An arginine, long and positively charged, stands at one end of a helix in our target, a bacterial cytidine deaminase. An 81-residue minibinder is modelled against that helix.

Target sequence: MTFSNPEDQKLLTLAKATAVRVSATQGAAVRDETGRTYAAASVELDSITLDALELALGMALSSGATAIEAAITFGSEPIARARLAIREISPSALLASVDQDGKISTF

Starting binder sequence: MVTLSELVDAFAERRPDSPEEAAAALREVLEDAGLRLSSAFDDDEYEVVAEAFFEGGSEEQKRAFLQYLVDSGDLVAADDD

All structures and binding effects here are computed, so experiments might tell a different story.

The site runs mainly from the target's Q9 to S23 and includes that arginine, R21. Residues named below belong to the binder if numbered 40 or higher, and otherwise to the target. Each step makes one change to the parent, the best design so far, and the change is carried forward only if it beats that parent.

## Step 1: A52E

What happens when an alanine in the binder's third helix becomes glutamate? A52E comes out far behind in the prediction. The alanine's methyl group rests against target A17 and V20, whereas the variant cannot be placed reliably on the target. A longer, charged side chain probably has neither room nor a suitable partner in this nonpolar spot.

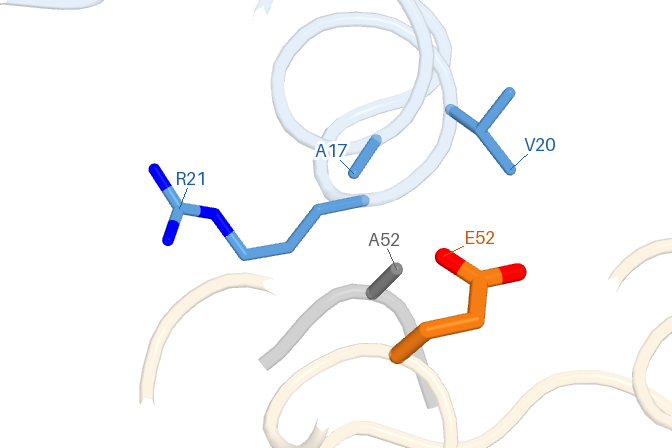
A52E beside target A17, V20 and R21, with the old side chain gray, the new one orange and target residues blue. In every panel, a dashed line is a polar contact in that particular model; the description keeps to bonds found in a majority of the models.

## Step 2: D74S

Can serine stand in for a loop aspartate? D74S is predicted to impair binding severely. The aspartate lies against target T13 and hydrogen-bonds to it, but serine only grazes it. Although binder Y68 picks up target L12, the likely trouble is that the shorter side chain gives up its contact and offers nothing in exchange.

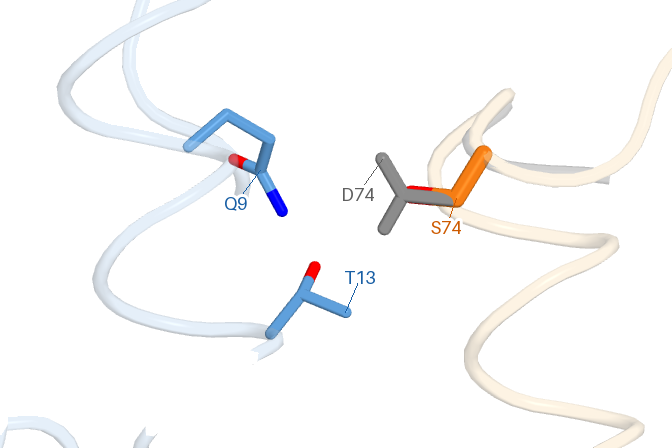
D74S with target Q9 and T13.

## Step 3: S72A

What does removing a hydroxyl from the fourth helix do? S72A underperforms in silico. Serine skims target M1 and Q9, alanine skims only Q9, and binder E55 settles against target R21. Such marginal contacts do not explain the setback.

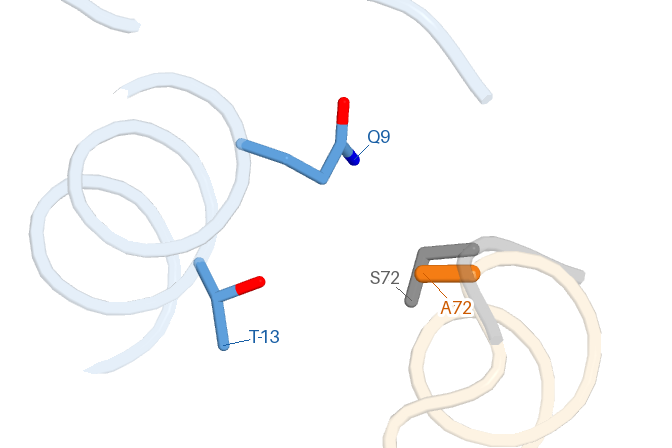
S72A with target Q9 and T13.

## Step 4: E55Y

How does tyrosine fare in place of a loop glutamate? E55Y comes out ahead in the prediction and becomes the parent. Glutamate hardly reaches target V20 and R21, while tyrosine lies against R21. An aromatic ring offers a broad face to arginine's long chain and flat, charged tip, which may account for the gain. Elsewhere, binder F65 gains contact with target T13, and D74 fits less closely against it.

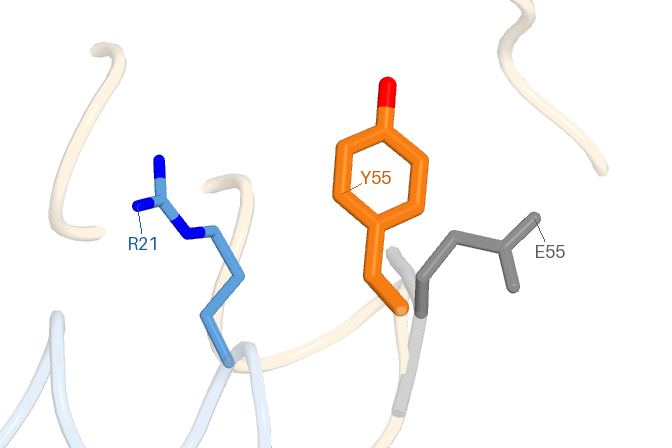
E55Y with target R21.

## Step 5: E45H

Can histidine replace a glutamate in the third helix? E45H underperforms by a wide margin in silico. Histidine still touches target K10 and L14 and hydrogen-bonds to T37, but glutamate's salt bridge to K10 is gone. Binder F41, Y55 and F65 also lose contacts. Since histidine is mostly neutral, the missing negative charge is the likeliest cause.

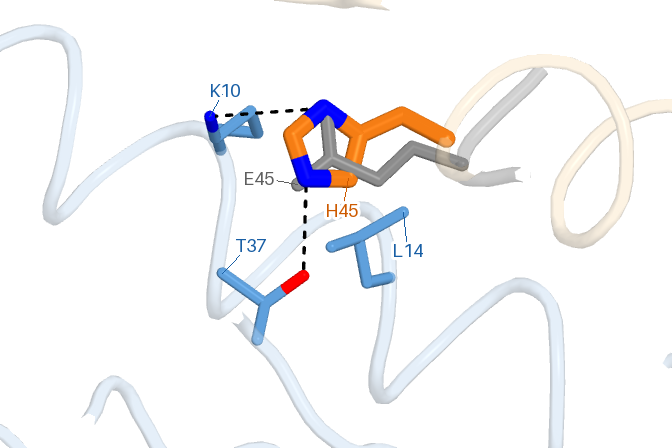
E45H with target K10, L14 and T37.

## Step 6: F65T

What if a phenylalanine in the fourth helix shrinks to threonine? Binding is predicted to be greatly impaired by F65T. The ring spans target T13, K16, A17 and V20, whereas threonine keeps no lasting contact, and binder Y55 slips off R21 as well. A large hydrophobic side chain seems necessary to cover these neighbouring turns of the target helix.

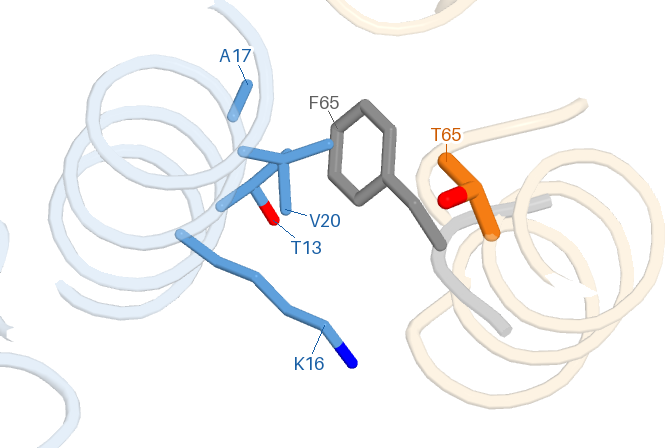
F65T with target T13, K16, A17 and V20.

## Step 7: A52W

How does a large aromatic residue do at position 52? A52W falls far behind the parent in the prediction. Alanine's fit against target A17 and V20 gives way to a complex with no dependable arrangement. Tryptophan is largely hydrophobic yet fares as glutamate does, which points to size as the shared problem.

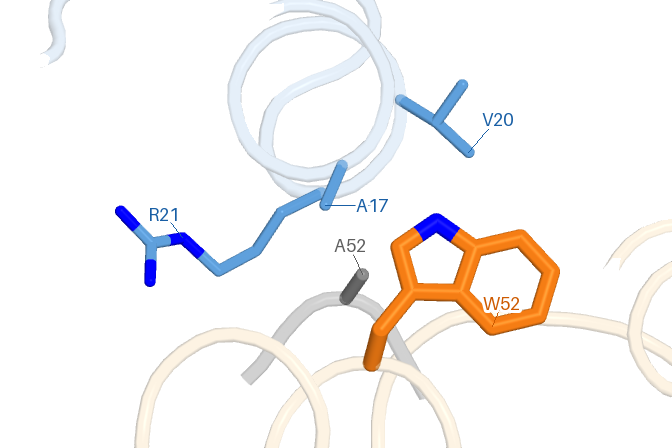
A52W with target A17, V20 and R21.

## Step 8: A52T

What about threonine at the same position? A52T underperforms in silico, though less drastically. Threonine keeps the contact with target V20 and hydrogen-bonds to the backbone of A17. However, binder E51 and Y55 both lose their close fit with R21, and F65 leaves V20. Even a little extra bulk appears to disturb the surrounding interface by more than a hydrogen bond repays.

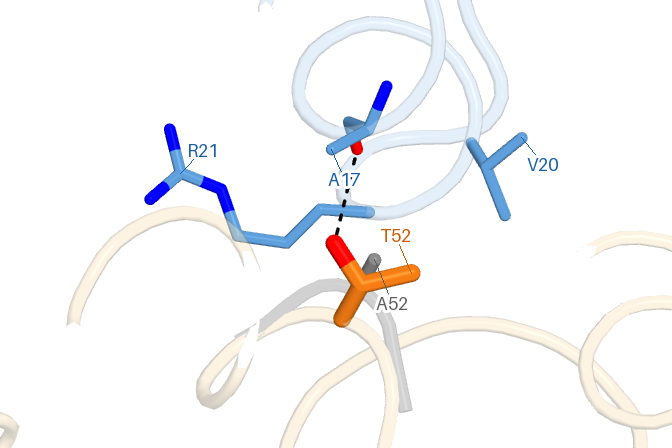
A52T with target A17, V20 and R21.

## Step 9: F41S

Can serine take over from a loop phenylalanine? F41S is predicted to impair binding heavily. In the parent, the ring sits against target K10, T13 and L14; without it, the binder's position becomes uncertain. The ring probably anchors this end of the interface by covering leucine and the nonpolar parts of lysine and threonine, which a small polar residue cannot do.

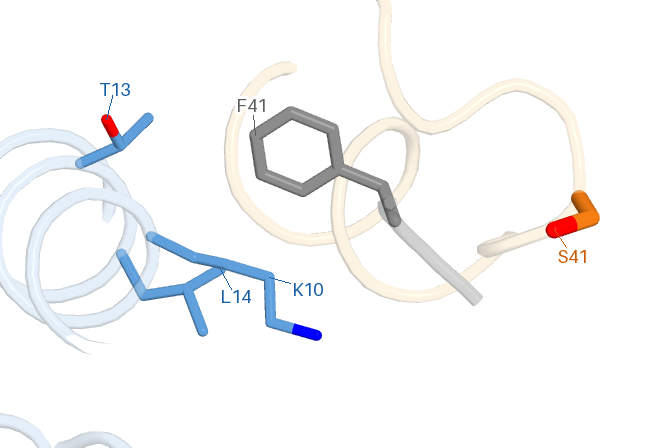
F41S, laid onto the parent's pose, with target K10, T13 and L14.

## Step 10: Y68H

What follows from exchanging a tyrosine in the fourth helix for histidine? Y68H comes out level in the prediction, so the parent stays. Both rings lie along target L12, T13 and K16 and hydrogen-bond to T13. Histidine gives up the bonds to Q9 and the T13 backbone but forms one to K16. A different polar ring can apparently do much the same job.

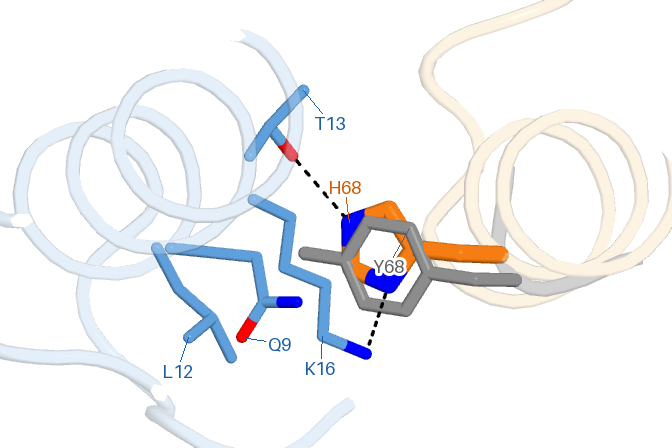
Y68H with target Q9, L12, T13 and K16.

## Step 11: D71I

How does isoleucine compare with an aspartate in the fourth helix? The prediction puts D71I behind the parent. Either side chain merely brushes target M1, and the variant even adds a backbone hydrogen bond between binder G57 and target V20. The contacts leave this result unexplained, though an exposed hydrophobic group may be a liability.

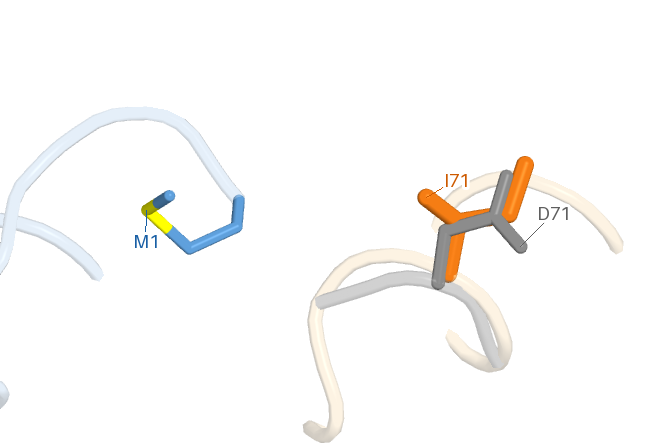
D71I with target M1.

## Step 12: A40E

What does glutamate do in place of a loop alanine? A40E is predicted to impair binding. Position 40 hydrogen-bonds to target K10 through its backbone in both designs, and the new side chain adds no salt bridge. Meanwhile, binder E45 fits less closely against K10. The added charge may unsettle that existing pairing.

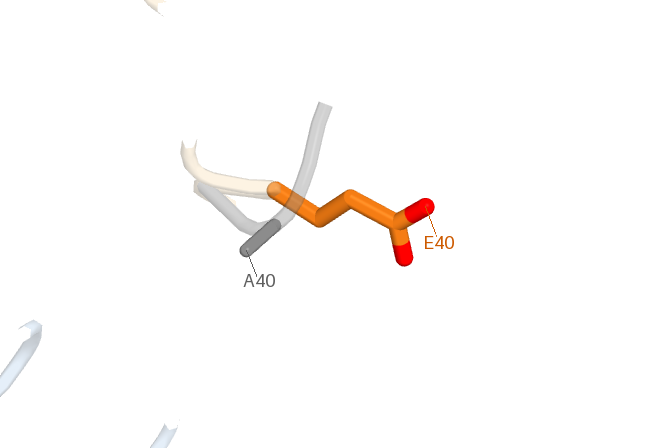
A40E, with no target residue close enough to be drawn.

## Step 13: E45F

How does a hydrophobic ring fare at position 45? In silico, E45F underperforms badly. Phenylalanine touches target K10, T13 and L14 but forms neither the salt bridge to K10 nor the hydrogen bond to T37. Binder F41 loses K10 and L14, and D74 loses its bond to T13. As with histidine, a ring seems a poor substitute for the charge and may crowd F41.

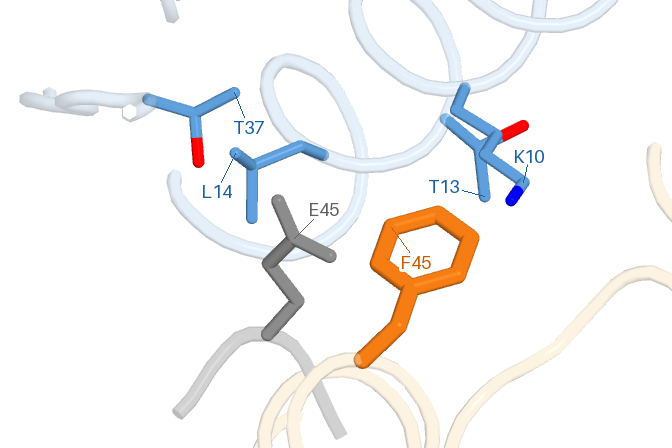
E45F with target K10, T13, L14 and T37.

## Step 14: Y68L

Can leucine fill the place of tyrosine 68? Y68L comes out a long way behind in the prediction. Only the contact with target K16 survives; those with L12 and T13 vanish, along with the hydrogen bonds to Q9 and T13. Taken with the histidine result, this suggests that the position needs a flat ring with a polar group, though shape and polarity are not tested separately.

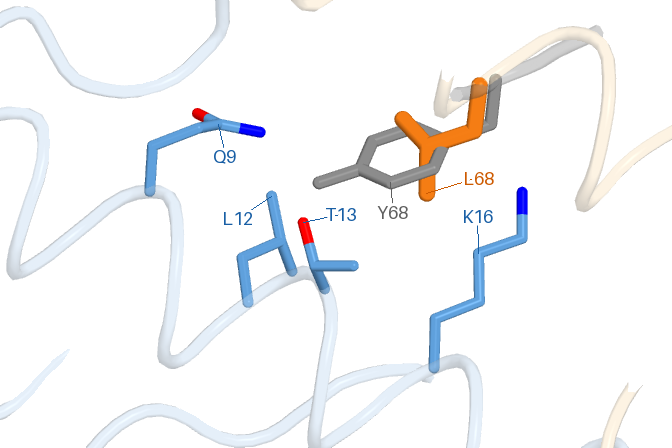
Y68L with target Q9, L12, T13 and K16.

## Step 15: V49F

What if a valine in the third helix grows to phenylalanine? V49F underperforms the parent in silico. Valine scarcely meets target T13, L14 and A17, and the ring presses against them all. Binder V48 gains A17 and A52 gains R21, but F41 and V48 lose L14, and E45 loses its bond to T37. The ring seems to win its contacts by displacing its neighbours.

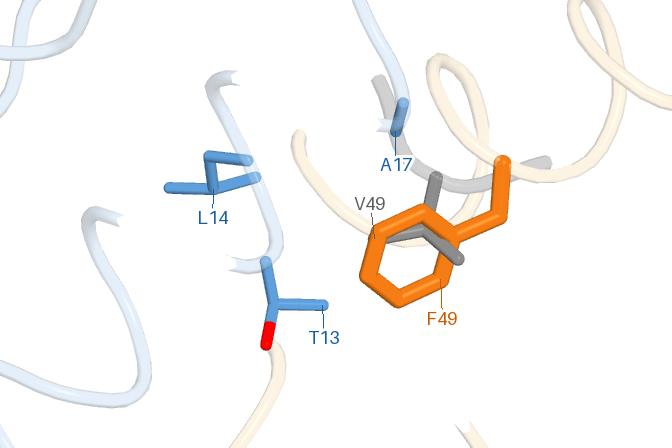
V49F with target T13, L14 and A17.

## Step 16: Q61E

Does it matter if a glutamine in the fourth helix becomes glutamate? Q61E leaves predicted binding about the same and is not kept. Glutamine is only just in reach of target V20 and S23, while glutamate hydrogen-bonds to S23. At the edge of the site, such a bond may do little more than replace one to water.

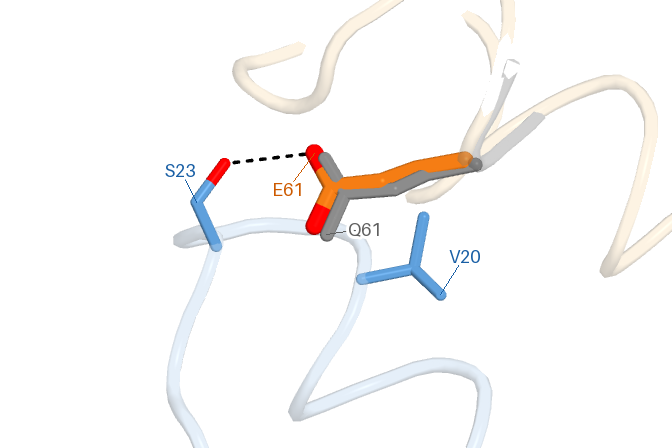
Q61E with target V20 and S23.

## Step 17: E51Q

What about the reverse exchange in the third helix? E51Q performs on a par with the parent in silico, and the glutamate stays. Glutamine still lies against target R21 but loses the salt bridge. That charge pair therefore appears dispensable, unlike the one between binder E45 and target K10.

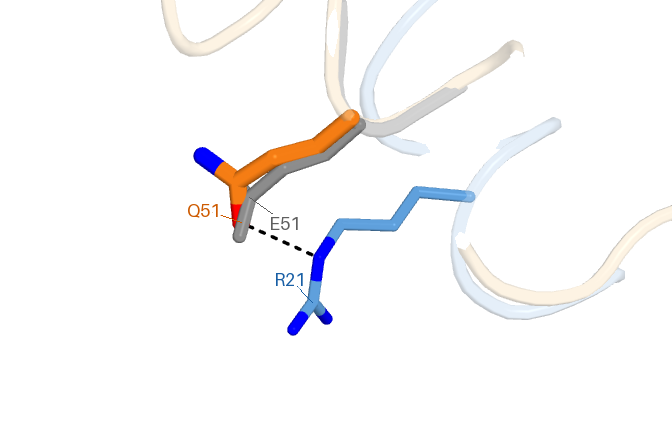
E51Q with target R21.

## Step 18: D74Y

How does tyrosine do at loop position 74? D74Y is predicted to improve binding and joins E55Y in the parent. Aspartate's hydrogen bond to target T13 is replaced by a ring resting against Q9. Farther off, binder Q61 closes on V20 and S23, and G57 forms a backbone hydrogen bond with V20, while F41 loses L14 and E45 loses its bond to T37. Tyrosine, unlike serine, supplies a new contact for the one surrendered, although the wider resettling may also contribute.

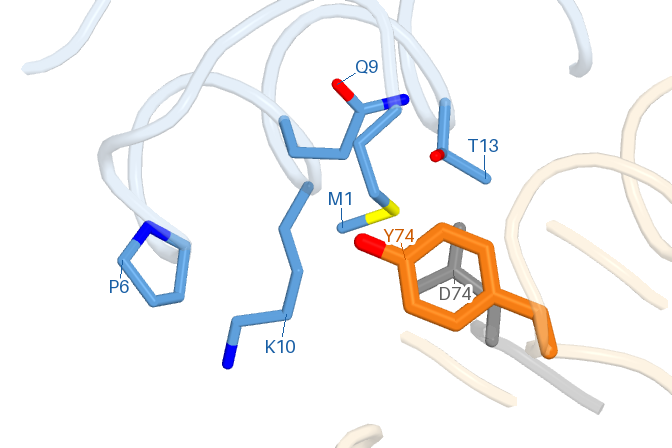
D74Y with target M1, P6, Q9, K10 and T13.

## Step 19: Y55F

What happens when tyrosine 55 loses its hydroxyl? Y55F comes out behind in the prediction, so tyrosine is retained. Phenylalanine makes only glancing contact with target R21, and binder Q61 draws away from S23, despite new hydrogen bonds from G57 to S23 and from Y74 to the K10 backbone. The hydroxyl may help hold the ring against the arginine, although no hydrogen bond from it is seen.

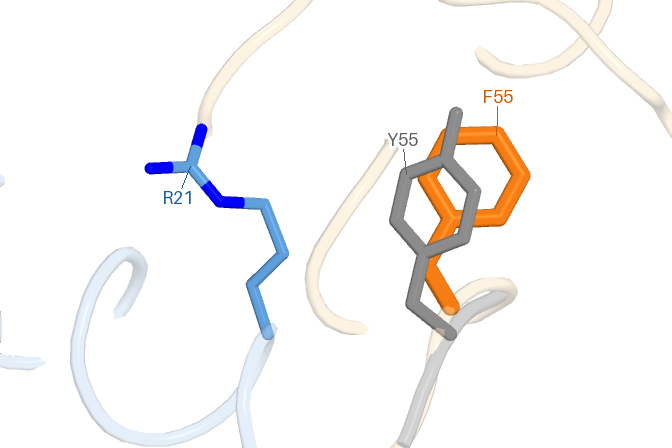
Y55F with target R21.

## The resulting design

The best design is E55Y/D74Y. It comes out far ahead of the starting binder in the prediction, and its interface is modelled with confidence.

Final binder sequence: MVTLSELVDAFAERRPDSPEEAAAALREVLEDAGLRLSSAFDDDEYEVVAEAFFYGGSEEQKRAFLQYLVDSGYLVAADDD

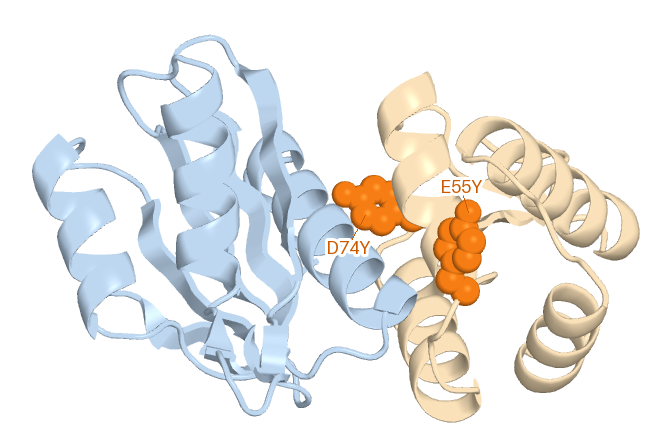
The whole final complex, with the target pale blue, the binder pale orange and the side chains that differ from the start as orange spheres.

## What this target wants

The predictions favor a binder that covers the target helix with rings while keeping a small residue where the fit is close. Binder F41 against target K10 and T13, and F65 across T13, K16, A17 and V20, call for large hydrophobic side chains. Position 52, facing A17 and V20, does best as alanine. Position 45 favors a negative charge for target K10, and position 68 a polar ring, tyrosine or histidine, beside T13 and K16.

At the ends of the site, the predictions favor tyrosine at 55 against target R21 and at 74 against Q9. Positions 51 and 61 accept either glutamate or glutamine.

They disfavor extra bulk at 49 or 52, small polar residues at 41 or 65, neutral rings at 45, leucine at 68, serine at 74 and phenylalanine at 55. Even at the fringe, A40E, D71I and S72A carry a predicted cost. An added contact is worth judging by what it does to those already in place.